# Shaping a nanobody for a helical face of a bacterial carrier domain

A protein surface that mixes hydrocarbon with charge poses a chemical problem: a binder must cover the greasy side chains without stripping water from polar groups and leaving them unpartnered. The site on this bacterial carrier domain-containing protein was such a surface, largely helical, with isoleucine and leucine lying among histidine, lysine and several acidic residues.

Target sequence: MEQKIIGIILHEVSELNEQLDHKVAIENGENAGLYGLTGVLDSLGLVTLIVAVEQAIEDELGLAISLADERAMSQKNSPFRTIGTLADYIVKVSQEEA

Starting nanobody (VHH): QVQLVESGGGLVQAGGSLRLSCAVSGRTSYLQVIGWFRQAPGKEREFVAGISLITGSTYVADSAKGRFTISRDNAKNSVYLQMDSLKPEDTALYYCAASYFVPNIASFSEEYAAYWGQGTQVTVSS

Nothing here was measured: all structures were modelled, and each effect on binding was a computed judgement of the modelled interface. Positions were numbered sequentially along each chain, without an antibody numbering scheme. Each design was compared with the working design, the best found up to that point.

At the start, the binder's CDR1 loop lay against the target's I8, H11, A56 and E60. CDR2 met the target's L10 and I26, and CDR3 its Q3, K4, I6, L10 and E30.

## 1. Position 30

With Y changed to E at position 30 in CDR1, predicted binding was greatly reduced. The tyrosine had rested against the target's I8, H11, A56 and E60, whereas the glutamate design could not be placed reliably. Exchanging a broad ring for a negative charge probably sacrificed packing and invited repulsion from the target's E60.

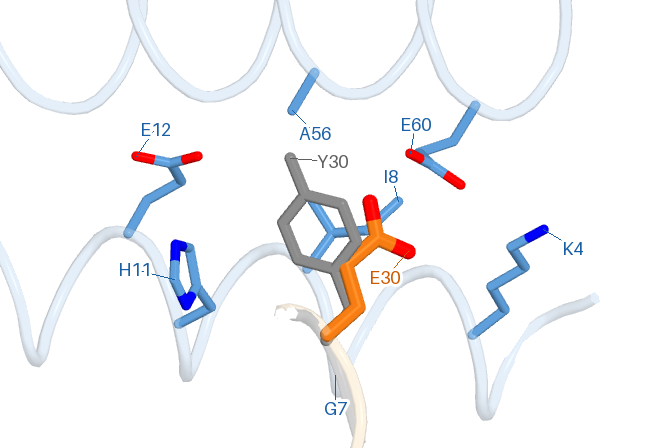
Y to E at position 30, laid onto the earlier pose near the target's I8, H11, A56 and E60, with the old side chain gray, the new one orange and target residues blue. Throughout, dashed lines are the polar contacts of just the one model drawn; the discussion ignores those that don't recur across predictions.

## 2. Position 32

The edit Q to N at position 32 in CDR1 improved predicted binding. Glutamine had only grazed the target's L10, but asparagine, one methylene shorter, hydrogen-bonded to the backbone of the target's G7. Glycine leaves its backbone accessible, and the shorter amide apparently fitted there. The binder's Y30 also gained a hydrogen bond to the target's E12, and its T55 met the target's I26. This became the working design.

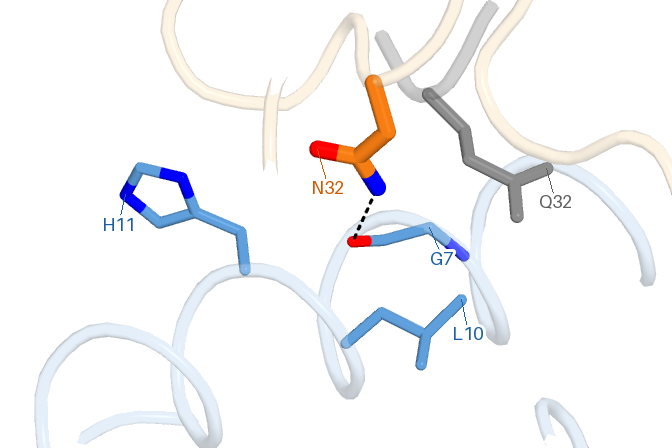
Q to N at position 32, with the target's G7, L10 and H11.

## 3. Positions 32 and 111

Pairing N to A at position 32 with E to H at position 111 in CDR3 made predicted binding much weaker. No dependable pose emerged. Alanine cannot supply the side-chain hydrogen bond to the target's G7, while the binder's E111 had merely brushed the target's Q3. The missing amide was the likelier cause, though the edits were not separated.

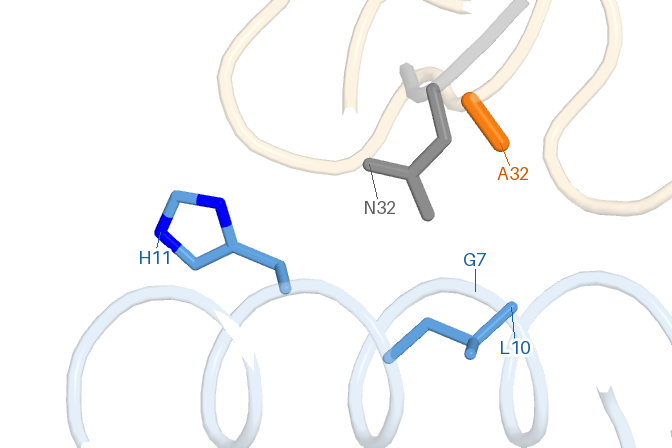
N to A at position 32, with the target's G7, L10 and H11.

## 4. Positions 29 and 101

The edits S to G at position 29 and F to L at position 101 were together predicted to be very harmful. The placement of the binder became uncertain. Its S29 had made a backbone hydrogen bond with the target's H11, and its F101 had covered the target's Q3, I6, L10 and E30. Glycine may have loosened CDR1, or leucine covered too little surface.

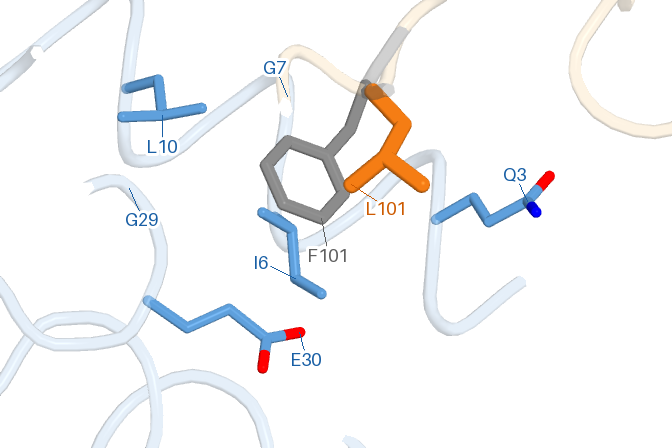
F to L at position 101, with the target's Q3, I6, L10 and E30.

## 5. Positions 55 and 112

Predicted binding was reduced by T to E at position 55 in CDR2 with Y to N at position 112 in CDR3. Glutamate gave up threonine's contact with the target's I26, and asparagine scarcely reached the target's Q3, where tyrosine had rested. The binder's Y30 also lost its hydrogen bond. A carboxylate was plausibly a poor neighbour for the target's nonpolar I26 and acidic E27.

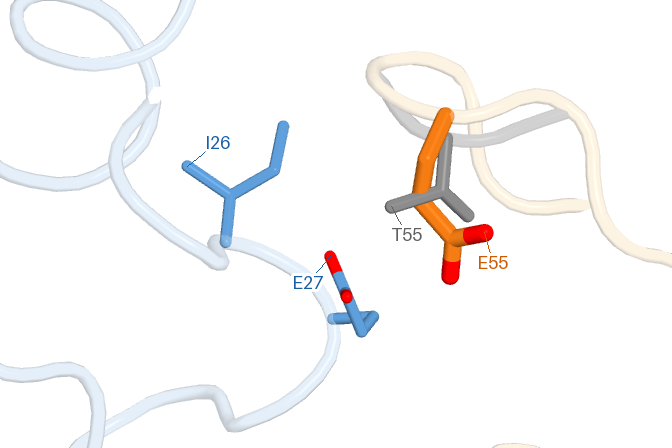
T to E at position 55, with the target's I26 and E27.

## 6. Positions 32 and 105

Combining N to Q at position 32 with I to A at position 105 in CDR3 left predicted binding far weaker. Restoring glutamine removed the hydrogen bond to the target's G7, along with the contacts that the binder's Y30 and T55 had gained in design 2. Neither residue at position 105 held a lasting target contact, although alanine might have altered the loop's own packing.

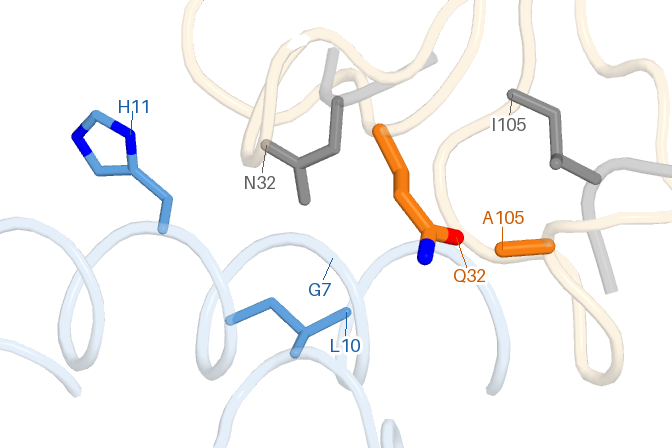
N to Q at position 32 and I to A at position 105, with the target's G7, L10 and H11.

## 7. Positions 29 and 105

With S to R at position 29 and I to P at position 105, predicted binding was sharply reduced. The model offered no trustworthy pose, so contacts could not explain the result. Arginine added bulk near the target's H11, while proline restricts the backbone and could have distorted CDR3 without touching the target.

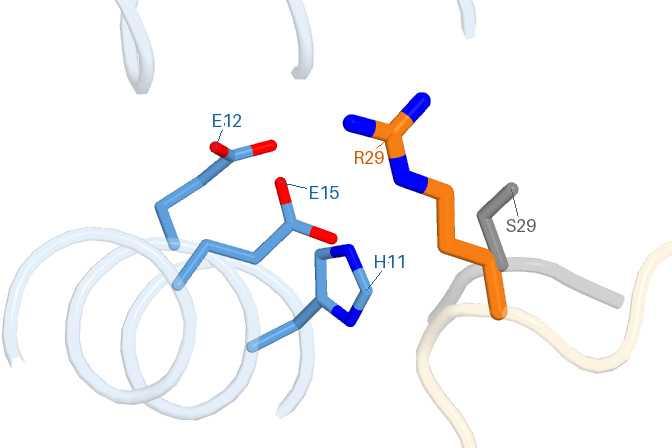
S to R at position 29, with the target's H11, E12 and E15.

## 8. Positions 54 and 101

The combination of I to L at position 54 in CDR2 and F to Y at position 101 gave stronger predicted binding. Leucine kept contact with the target's L10 but released its I26. Tyrosine left the target's Q3, lay against its I6, L10, G29 and E30, and hydrogen-bonded to both the backbone and side chain of that E30. A hydroxyl-tipped ring seemed well suited to a greasy patch with a polar rim. Both edits entered the working design.

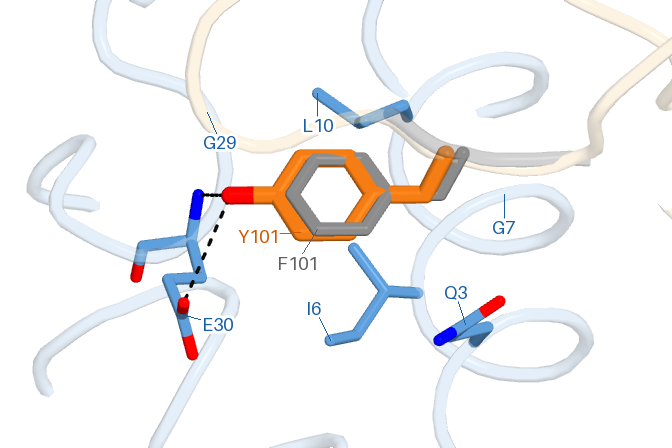
F to Y at position 101, with the target's I6, L10, G29 and E30.

## 9. Positions 100 and 101

Changing Y to Q at position 100 and Y to F at position 101 was predicted to be strongly harmful. Glutamine still met the target's K4, but phenylalanine lost contact with its G29 and E30, hydrogen bonds included. In CDR1, the binder's R27 lost its links to the target's D59 and E60, suggesting that the disturbance spread beyond CDR3.

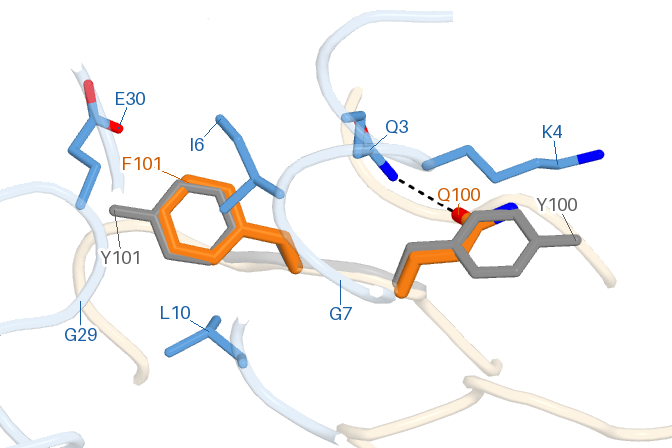
Y to Q at position 100 and Y to F at position 101, with the target's K4, I6, L10 and E30.

## 10. Positions 54 and 55

Predicted binding was weaker after L to F at position 54 and T to R at position 55. Phenylalanine reached beyond the target's L10 to its E27 and G29. Arginine touched the target's E27 without forming a salt bridge and abandoned its I26. The binder's Y30 and Y100 gained packing, but Y30 lost its hydrogen bond to the target's E12. The extra bulk may have nudged the binder out of its better fit.

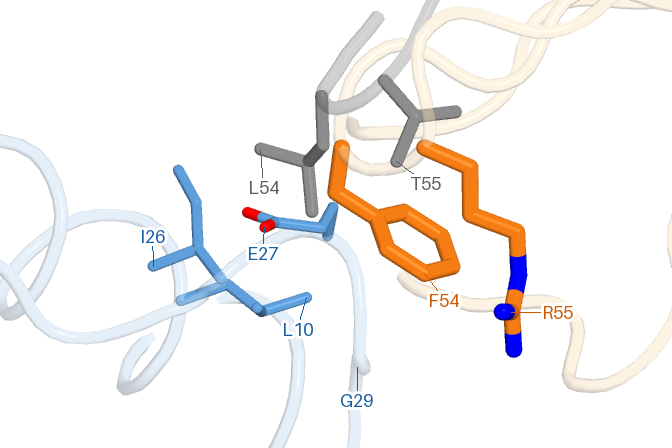
L to F at position 54 and T to R at position 55, with the old binder laid onto the new pose beside the target's L10, I26, E27 and G29.

## 11. Positions 101 and 112

The edits Y to F at position 101 and Y to H at position 112 reduced predicted binding. Phenylalanine retained packing with the target's I6, L10 and E30 but, lacking a hydroxyl, made no hydrogen bonds there. Histidine only skimmed the target's Q3. As in design 9, the result pointed to the hydroxyl at position 101 without isolating it.

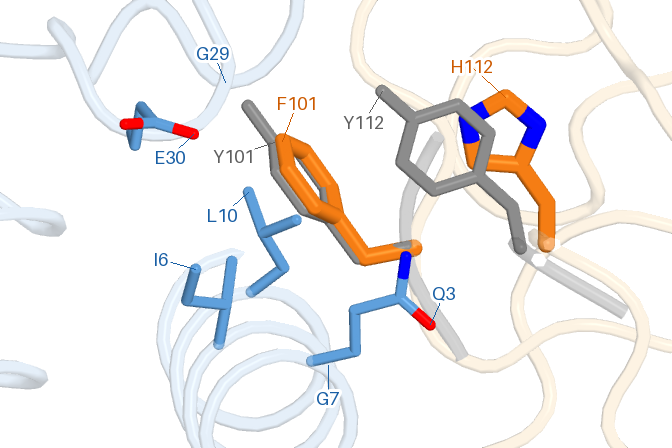
Y to F at position 101 and Y to H at position 112, with the target's Q3, I6, L10 and E30.

## 12. Position 112

After Y to E at position 112, predicted binding was essentially unchanged. The tyrosine's contact with the target's Q3 disappeared and evidently mattered little. This hinted that the losses in designs 5 and 11 came mainly from positions 55 and 101. The working design kept its tyrosine.

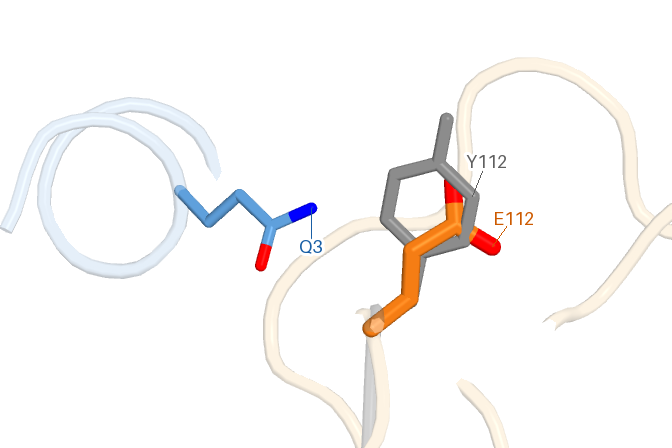
Y to E at position 112, with the target's Q3.

## 13. Positions 54 and 101

Making L to V at position 54 and Y to G at position 101 greatly weakened predicted binding. Valine fell short of the target's L10, and glycine left that patch almost uncovered. The binder shifted: its R27 and Y30 gained contacts with the target's D59, while Y30 lost the target's I8 and E12, and the binder's N32 lost its hydrogen bond. The larger side chains had probably held the pose in register.

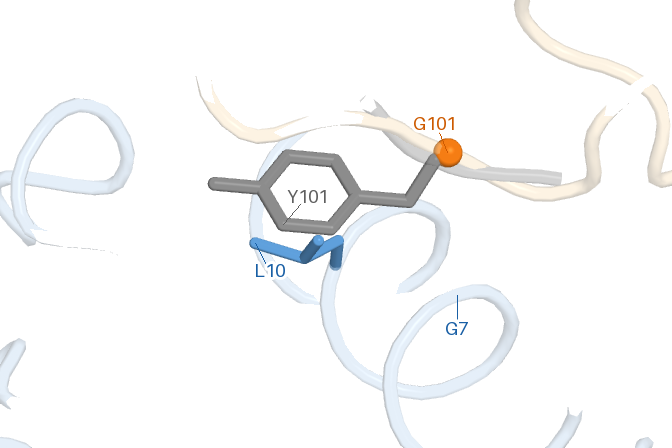
Y to G at position 101, with the old binder laid onto the new pose beside the target's G7 and L10.

## 14. Positions 29 and 113

With S to R at position 29 and A to V at position 113 in CDR3, predicted binding was improved. Serine had by then no persistent target contact. Arginine lay along the target's H11, made a backbone hydrogen bond with it and formed a salt bridge with the target's E12. The binder's Y30 gained packing with that E12, and its L54 with that H11.

Position 113 stayed clear of the target, so arginine's long, positive side chain was the likelier contributor. Design 7 may therefore have suffered from its proline, although the surrounding sequence also differed. Both edits joined the working design.

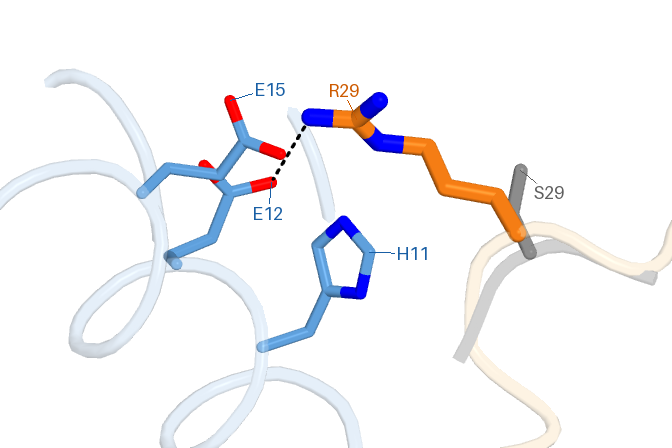
S to R at position 29, with the target's H11, E12 and E15.

## 15. Positions 27 and 112

Together, R to L at position 27 in CDR1 and Y to N at position 112 were predicted to be harmful. Leucine could replace neither arginine's salt bridge with the target's E60 nor its hydrogen bond to the backbone of the target's D59. The binder's L54 also slipped off the target's H11. Position 112 lost only a faint touch on the target's Q3, so removing the arginine probably mattered more.

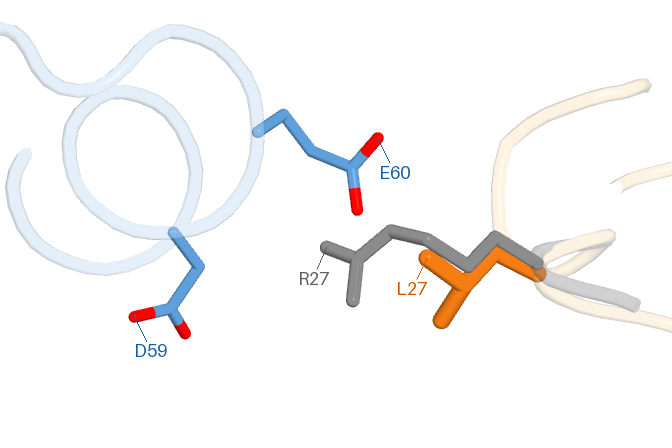
R to L at position 27, with the target's D59 and E60.

## 16. Positions 32 and 100

Predicted binding was much weaker with N to Y at position 32 and Y to W at position 100. Tyrosine forfeited the hydrogen bond to the target's G7 and only brushed its L10. Tryptophan touched the target's Q3 as well as K4, and the binder's L54 and Y101 gained packing, though its Y30 lost some. The added surface apparently could not compensate for the small amide.

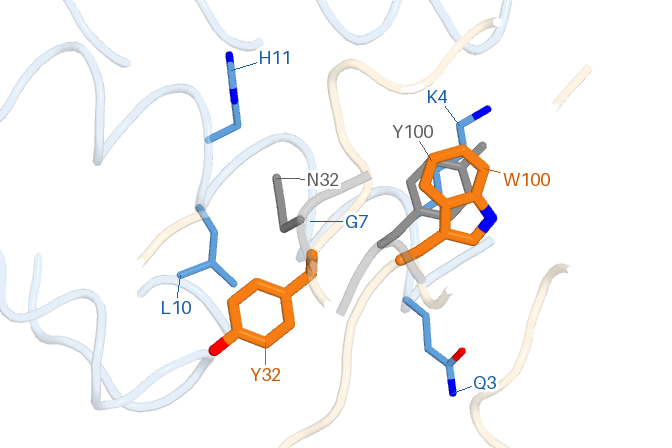
N to Y at position 32 and Y to W at position 100, with the target's K4, G7, L10 and H11.

## What this target wants from a binder

Design 14 was the best overall, with a confidently modelled interface and far stronger predicted binding than the start. It carried S to R at position 29, Q to N at 32, I to L at 54, F to Y at 101 and A to V at 113.

Final sequence: QVQLVESGGGLVQAGGSLRLSCAVSGRTRYLNVIGWFRQAPGKEREFVAGISLLTGSTYVADSAKGRFTISRDNAKNSVYLQMDSLKPEDTALYYCAASYYVPNIASFSEEYVAYWGQGTQVTVSS

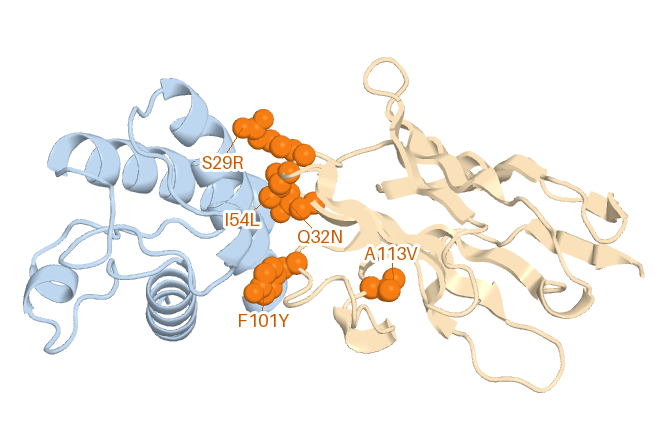
The final complex, with the target pale blue, the binder pale orange and side chains that differ from the start as orange spheres.

The predictions favored tyrosines where nonpolar surface met an acidic rim: the binder's Y30 over the target's I8, H11 and A56, hydrogen-bonded to E12, and its Y101 over the target's I6 and L10, hydrogen-bonded to E30. They also favored a short amide at position 32 for the backbone of the target's G7, and arginines at 27 and 29 for the target's E60 and E12.

In supporting roles, the preferred side chains were leucine at 54 against the target's L10 and H11, threonine at 55 against its I26, and tyrosine at 100 against its K4. Position 112 tolerated the loss of its ring.

The predictions argued against glutamate at 30 and, less directly because the edits came in pairs, against replacing the binder's R27, N32 or Y101, placing a long charged side chain at 55, or putting proline at 105. Well-placed polar partners appeared to count for more than extra bulk.